Residue swaps in a minibinder against the Coxiellaceae host attachment protein

The target is a host attachment protein from Coxiellaceae; the sequence shown may be one domain of it.

Target sequence: MNGHIWILVADSNKARIYAAYKAKLFLPEANENTVALVSEFNHPASRKHDRELVSDSSGRYRSTGVGSDTFDTPTDPKRHEEDIFAAQLCKVLHEGFYAKKFEELILIAPPVFLGMLNKHAARMNGLANAINVTVEKDYIDLNERELVKQLQTHI

Starting binder, a 74-residue minibinder: SSEIDELSEKELRAIIRRLGRKYGFDVTEEMLRFFSQDELRRIVKAMFGNGGVRPSPRTIRRLFRRLIRRYESQ

In silico complex, binder last:
Amino acid sequence: MNGHIWILVADSNKARIYAAYKAKLFLPEANENTVALVSEFNHPASRKHDRELVSDSSGRYRSTGVGSDTFDTPTDPKRHEEDIFAAQLCKVLHEGFYAKKFEELILIAPPVFLGMLNKHAARMNGLANAINVTVEKDYIDLNERELVKQLQTHI
Amino acid sequence: SSEIDELSEKELRAIIRRLGRKYGFDVTEEMLRFFSQDELRRIVKAMFGNGGVRPSPRTIRRLFRRLIRRYESQ
């Protein structure tokens, strides 16, 4: 739809996608109804994976760093699960883009996770070019009114 | 065919003034009342871009300079 944007608000554990009309975000009377929740995602595996890393007692735990530090493998199981989540989110965004659900995209996430999102979006034809604004913040706990207020400072 | 076609003149002027402040232009209500609703609509469409292609800041500033020049040359 012409003039529609999506806003991804995410951190490494949770994400929400909101839809809005771009022009409505510019109006002084914009409020909590200016954005509408489209979908919500949870990725609890990121938190649980840290516990599994600590409990690995296979004997590879050496102070010399011979094990995983010297291999060309995923560096951190937590970062690996976060990267999977970022890829999943970008796939959802890419599907919405090709279904013409939005023309422009705003990404809001903490710096490390935003970097993962940008990396995956760059691999998906057209998606990176749809990204209009990126915001290096964790806004996951904002309600819609607070989110709209913050969006207006960044657009 | 876009949401911009549904905006009132007052809403269109508010958007243009907000964008003006962002890009360093003092565009007044008096100045904008000189333009028709169709003209205001075209200005906003140009500033938002077409089909997800956003204009550069240089392009937006050029649009504002053209708007001001047209008003001043009446």

Every structure and every outcome below is computed, resting on a model's own score for the interface; nothing here has been measured.

The first candidate makes two swaps in binder loops: S to Q at position 1 and R to Y at position 54. In the starting design, S1 only grazes N2 of the target, while R54 hydrogen-bonds through its side chain to the target backbone at I131 and rests against N132. The variant's predicted grip on the target is looser than before, so the starting design remains the running best. The model no longer settles on a dependable pose. One likely reason is that tyrosine lacks arginine's charge and cannot replace its backbone hydrogen bond, though the pair was tested together.

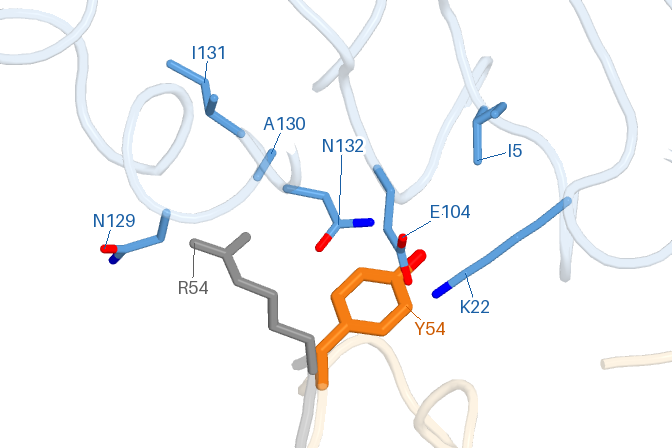
R54Y in the binder, laid onto the earlier design's pose, near target residues K22, E104, I131 and N132. Each close-up shows one of several predicted models, with close polar atoms joined by dashes; the discussion ignores those that don't recur across predictions.

The next candidate pairs R to Y at position 18, in helix 1, with G to F at position 52, in a loop. R18 lies against F26 of the target and hydrogen-bonds to the backbone of Q152; G52 has only light contact with E103, E104 and N129. Here's the takeaway for R18Y with G52F: predicted binding deteriorates, and the running best stays put. Again the pose is not trustworthy. Losing the long, charged side chain at 18 may matter, as may forcing a bulky ring in where glycine sat; the test cannot separate them.

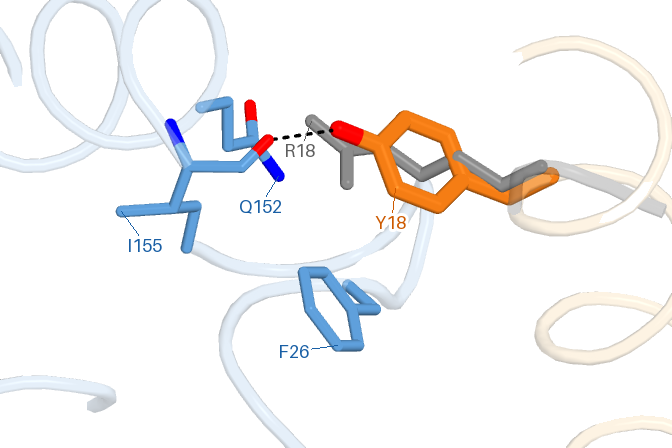
R18Y in the binder, with target residues F26, Q152 and I155.

Now E to S at position 3, in the N-terminal loop, joins L to I at position 19, in helix 1. E3 sits against Y21 and A23 of the target and hydrogen-bonds to the backbone of K22 and A23. L19 covers F26. The computed binding verdict for E3S and L19I in the binder: steady, and the running best is kept. S3 still meets Y21 but gives up the rest, while I19 keeps its place on F26. Isoleucine is about as greasy as leucine, which probably explains why that contact survives.

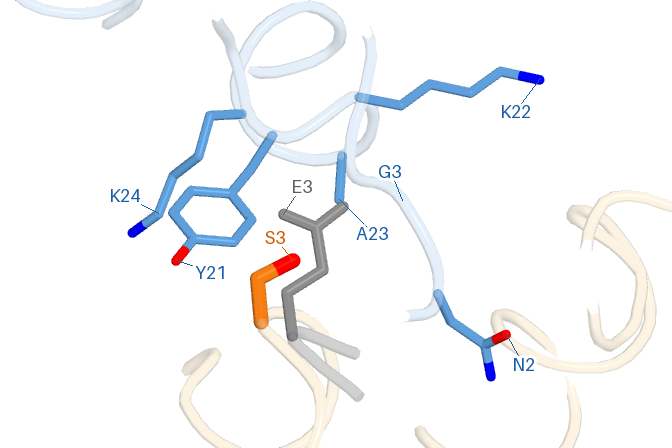
E3S in the binder, with target residues Y21, K22, A23 and K24.

Helix 1 takes both swaps in the following candidate: I to F at position 15 and K to S at position 22. I15 nestles among A23, F26 and L27 of the target, and K22 reaches the end of the target chain, touching I155 and hydrogen-bonding to its backbone. Taken as a pair, I15F and K22S appear to disfavor binding in the model, so the running best is unchanged. No reliable pose emerges. Serine is probably too short to do lysine's job, and phenylalanine may be too large for the space isoleucine fills, but neither effect is isolated.

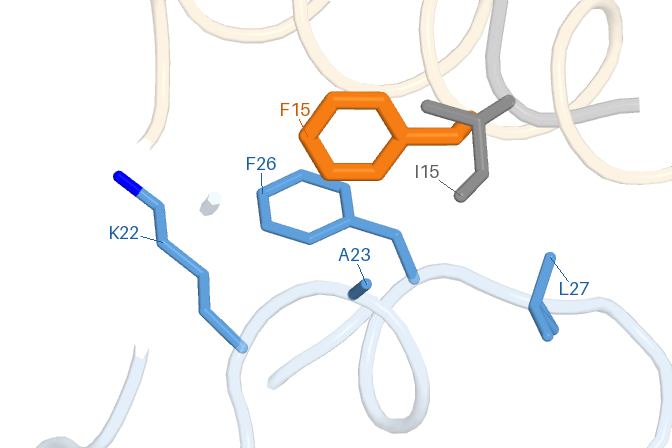
I15F in the binder, with target residues K22, A23, F26 and L27.

Next come E to Y at position 11, in helix 1, and R to Q at position 54. E11 leans on L27 of the target but sits near E29, a like charge; R54 holds the I131 backbone and N132. Introduced into the binder, E11Y and R54Q give a predicted affinity that is compromised, and the running best stays as it was. The pose is lost to confidence once more. Glutamine is shorter than arginine and uncharged, a plausible handicap at 54, but tyrosine at 11 could equally be at fault.

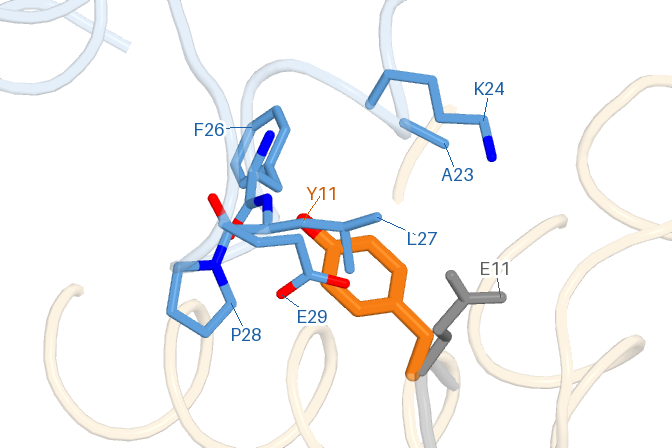
E11Y in the binder, laid onto the earlier design's pose, near target residues L27, P28 and E29.

Position 11 changes again, E to Q, together with F to I at position 48, in helix 3. E11 still has the awkward neighbor E29, and F48 covers K22, A23 and F26 of the target. This variant's predicted grip on the target is far tighter than before, and it becomes the running best. Q11 keeps L27 and now hydrogen-bonds to E29; I48 stays on A23 and F26, and its backbone hydrogen-bonds to K22. Elsewhere, A14 comes to rest on P28 and the backbone of G52 bonds to E104. Removing the like charge beside E29 probably helps, but the share owed to each swap is unknown.

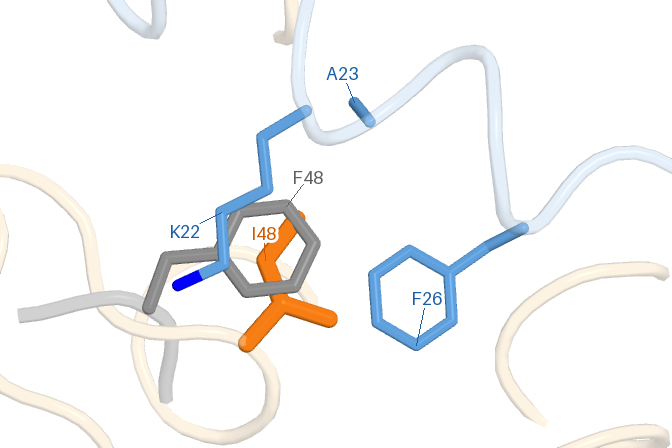
F48I in the binder, with target residues K22, A23 and F26.

A single swap follows: I to L at position 15. In the running best, I15 sits on F26 and L27 of the target. Here's the takeaway for I15L: predicted binding deteriorates, and I15 is retained. L15 touches the same target residues, so the contacts don't explain the loss. The two side chains differ in shape, not in size or greasiness, which hints that shape counts here.

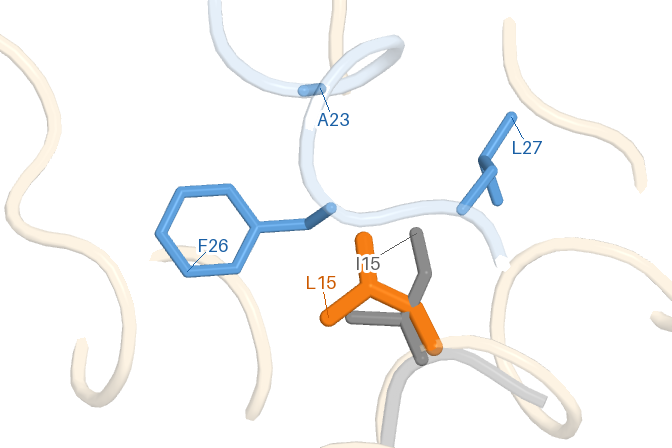
I15L in the binder, with target residues A23, F26 and L27.

Two loop positions change next: E to N at position 3 and L to M at position 7. E3 now rests on Y21 of the target, and L7 only skims A23. The predicted binding verdict for E3N and L7M in the binder: worsened, leaving the running best in place. N3 touches Y21 and K24, and M7 makes fuller contact with A23 and L27. Contact therefore grows while the prediction falls; the loss of E3's negative charge near K24 is one possible reason.

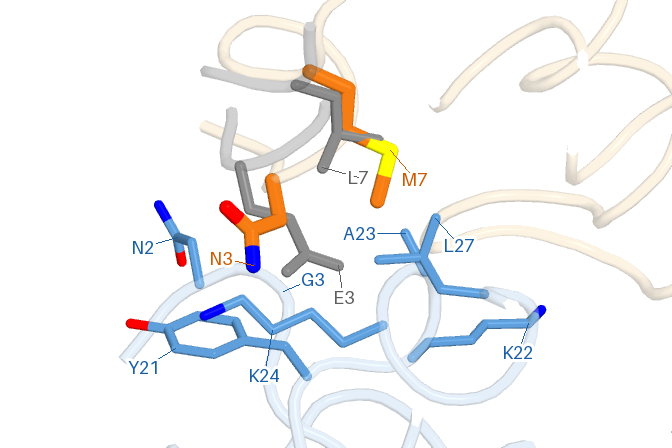
E3N and L7M in the binder, with target residues Y21, A23, K24 and L27.

The next candidate puts F in place of L at position 7 and E in place of N at position 50, another loop site. L7 still only skims A23, and N50 has no lasting contact with the target. Taken together, L7F and N50E appear to favor binding in the model, and this design becomes the running best. F7 spreads over A23, K24 and L27 of the target, E50 lightly touches N2, and I4 now meets A23, although the G52 backbone bond to E104 disappears. The larger aromatic surface at 7 is a likely contributor, but the swaps came together.

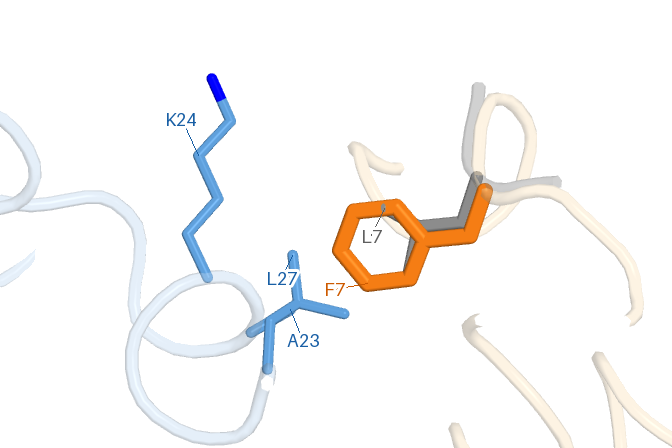
L7F in the binder, with target residues A23, K24 and L27.

Position 50 is then tried alone, E to K. E50 has its light touch on N2 of the target. Introduced into the binder, E50K gives a predicted affinity that is compromised, so E50 stays in the running best. K50 finds no lasting partner on the target. The swap reverses the charge, and this spot seems to suit a negative side chain better than a positive one.

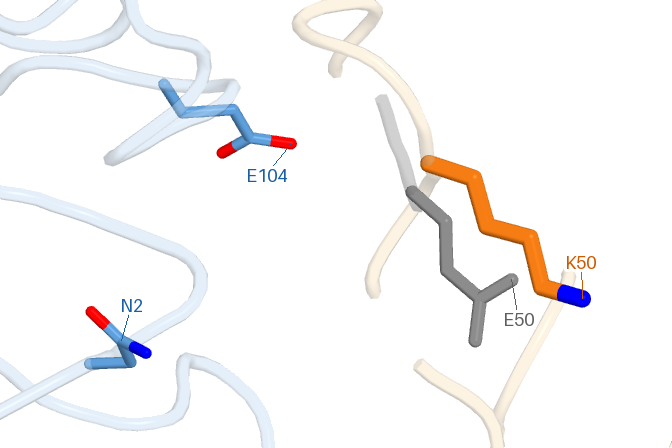
E50K in the binder, with target residues N2 and E104.

K to T at position 22 comes with G to A at position 51, in a loop. K22 holds I155 of the target and its backbone, and G51 lightly touches E103. The variant's predicted grip on the target is looser than before, and the running best does not change. T22 makes no steady contact, and A51 touches E103 much as glycine did; the backbone of G49 gains a hydrogen bond to the target's K22. Threonine is probably too short to reach the chain end.

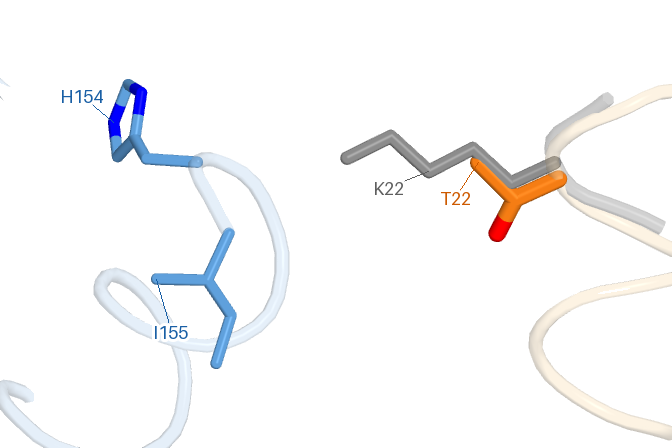
K22T in the binder, with target residues H154 and I155.

Position 15 is tested alone again, I to R. I15 is still on F26 and L27 of the target. Here's the takeaway for I15R: predicted binding deteriorates badly, and the running best holds. The model finds no pose it can trust. A charged side chain is a poor match for these greasy neighbors, which likely accounts for the size of the drop.

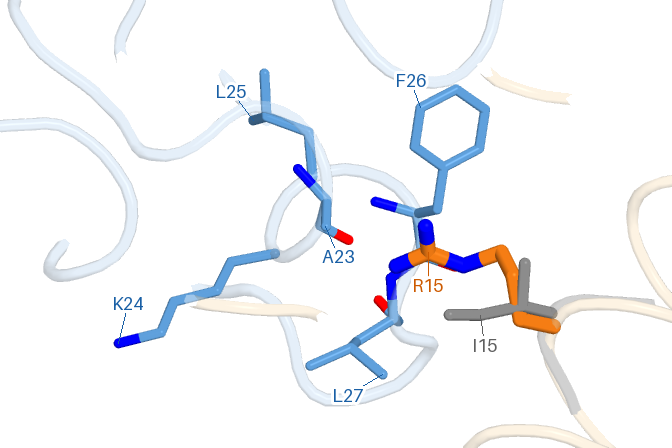
I15R in the binder, laid onto the earlier design's pose, near target residues A23, F26 and L27.

One helix turn back, A becomes R at position 14. A14 rests on P28 of the target. The predicted binding verdict for A14R in the binder: worsened, so A14 is kept. Yet R14 still meets P28 and adds a salt bridge with E29. The contacts don't explain the result; an extra charge pair is evidently no guarantee of a better prediction.

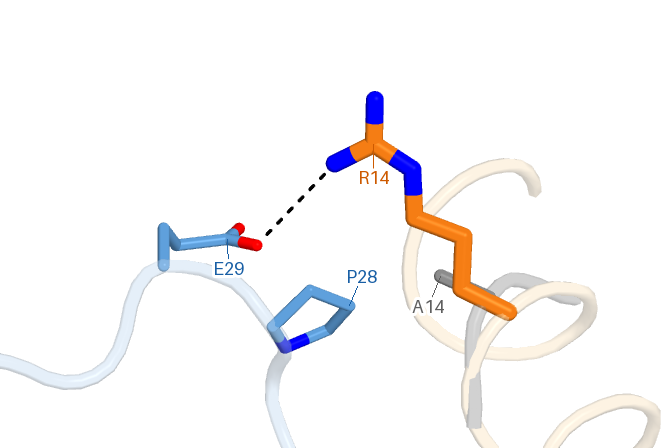
A14R in the binder, with target residues P28 and E29.

Two charge-changing swaps come next: E to R at position 3 and Q to D at position 11. E3 touches Y21 and forms a salt bridge with K24 of the target, and Q11 covers L27 while hydrogen-bonding to E29. Taken as a pair, E3R and Q11D appear to disfavor binding strongly in the model, and the running best stands. R3 bonds to Y21 but sits near K24, and D11 keeps L27 but sits near E29. Each swap sets like charges close together, the probable cause, though their shares can't be split.

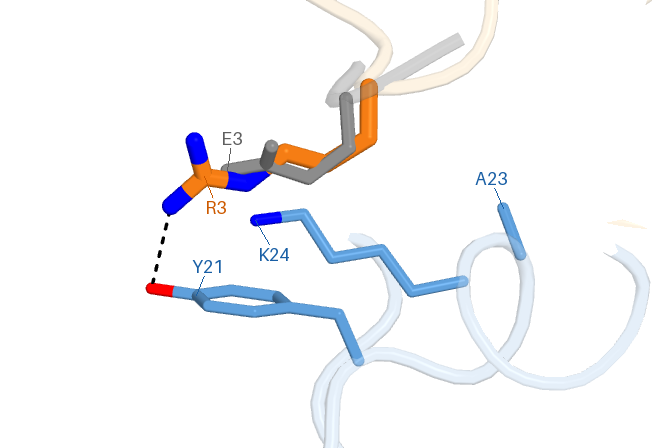
E3R in the binder, with target residues Y21, A23 and K24.

In helix 3, I becomes M at position 48. I48 covers K22, A23 and F26 of the target, with a backbone hydrogen bond to K22. Introduced into the binder, I48M gives a predicted affinity that is greatly improved, and this is the new running best. M48 covers the same residues without that backbone bond, while at the N-terminus S2 and the backbones of E3 and I4 gain hydrogen bonds to Y21. Methionine's longer, flexible side chain may fit better, but how it relates to the distant gains is unclear.

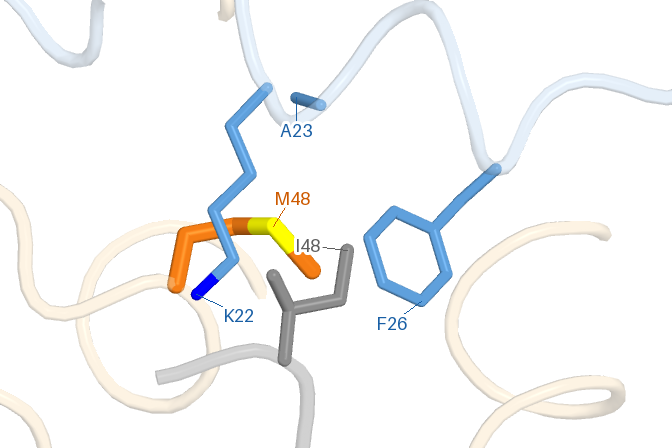
I48M in the binder, with target residues K22, A23 and F26.

Finally, K goes to R at position 22, where K22 now rests on I155 of the target. The variant's predicted grip on the target is no tighter or looser than before, and K22 is retained. R22 adds hydrogen bonds to the backbone of T153, H154 and I155, but F7 lets go of L27. That loss may offset the gain.

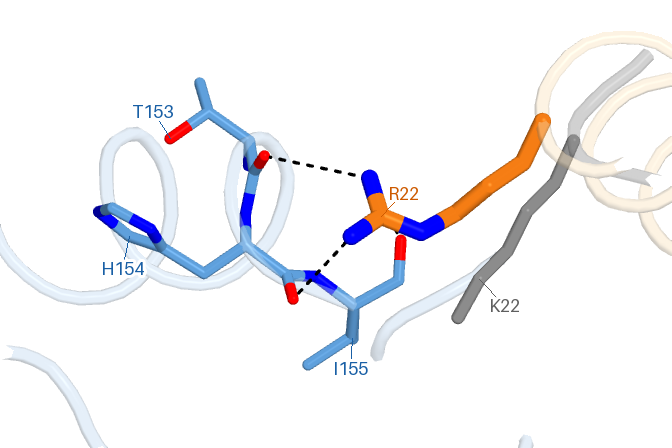
K22R in the binder, with target residues T153, H154 and I155.

The overall best is therefore the I48M design, which also carries E11Q, L7F and N50E. It is predicted to bind far better than the starting design, with a confident modelled interface.

Final binder: SSEIDEFSEKQLRAIIRRLGRKYGFDVTEEMLRFFSQDELRRIVKAMMGEGGVRPSPRTIRRLFRRLIRRYESQ

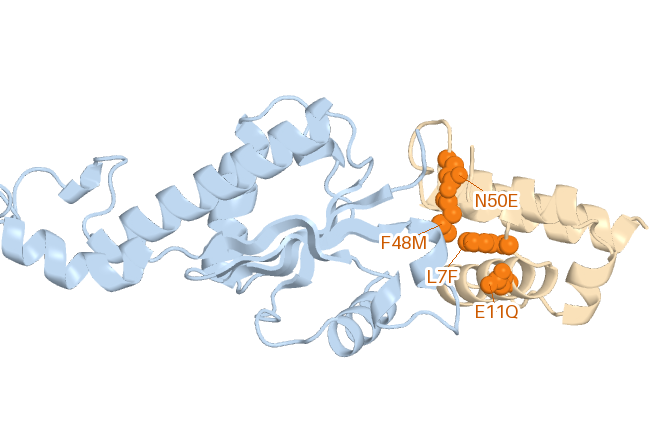
The whole final complex, with the target in pale blue, the binder in pale orange and the side chains that differ from the start as orange spheres.

What the predictions favor is a greasy core edged with well-placed polar groups. The core faces A23, F26 and L27 of the target. Position 15 wants isoleucine: leucine and arginine each lose alone, and phenylalanine loses in a pair. Position 48 favors methionine over isoleucine, position 19 tolerates leucine or isoleucine, and position 7 appears to reward phenylalanine, though only a paired test supports it. Small A14 suits P28 better than arginine does.

Around that core, position 11 seems to want a neutral, hydrogen-bonding glutamine beside E29, and position 3 a negative charge near K24, though serine in a pair cost nothing at the outset. Position 22 needs a long, positive side chain at the target's chain end; lysine and arginine serve equally. E50 beats lysine. R18 and R54 are best left alone, although their replacements were only ever tested alongside other swaps. Avoid like charges facing E29 or K24, a charge in the greasy core, and short side chains at 22, and don't assume that an added contact means a better predicted binder.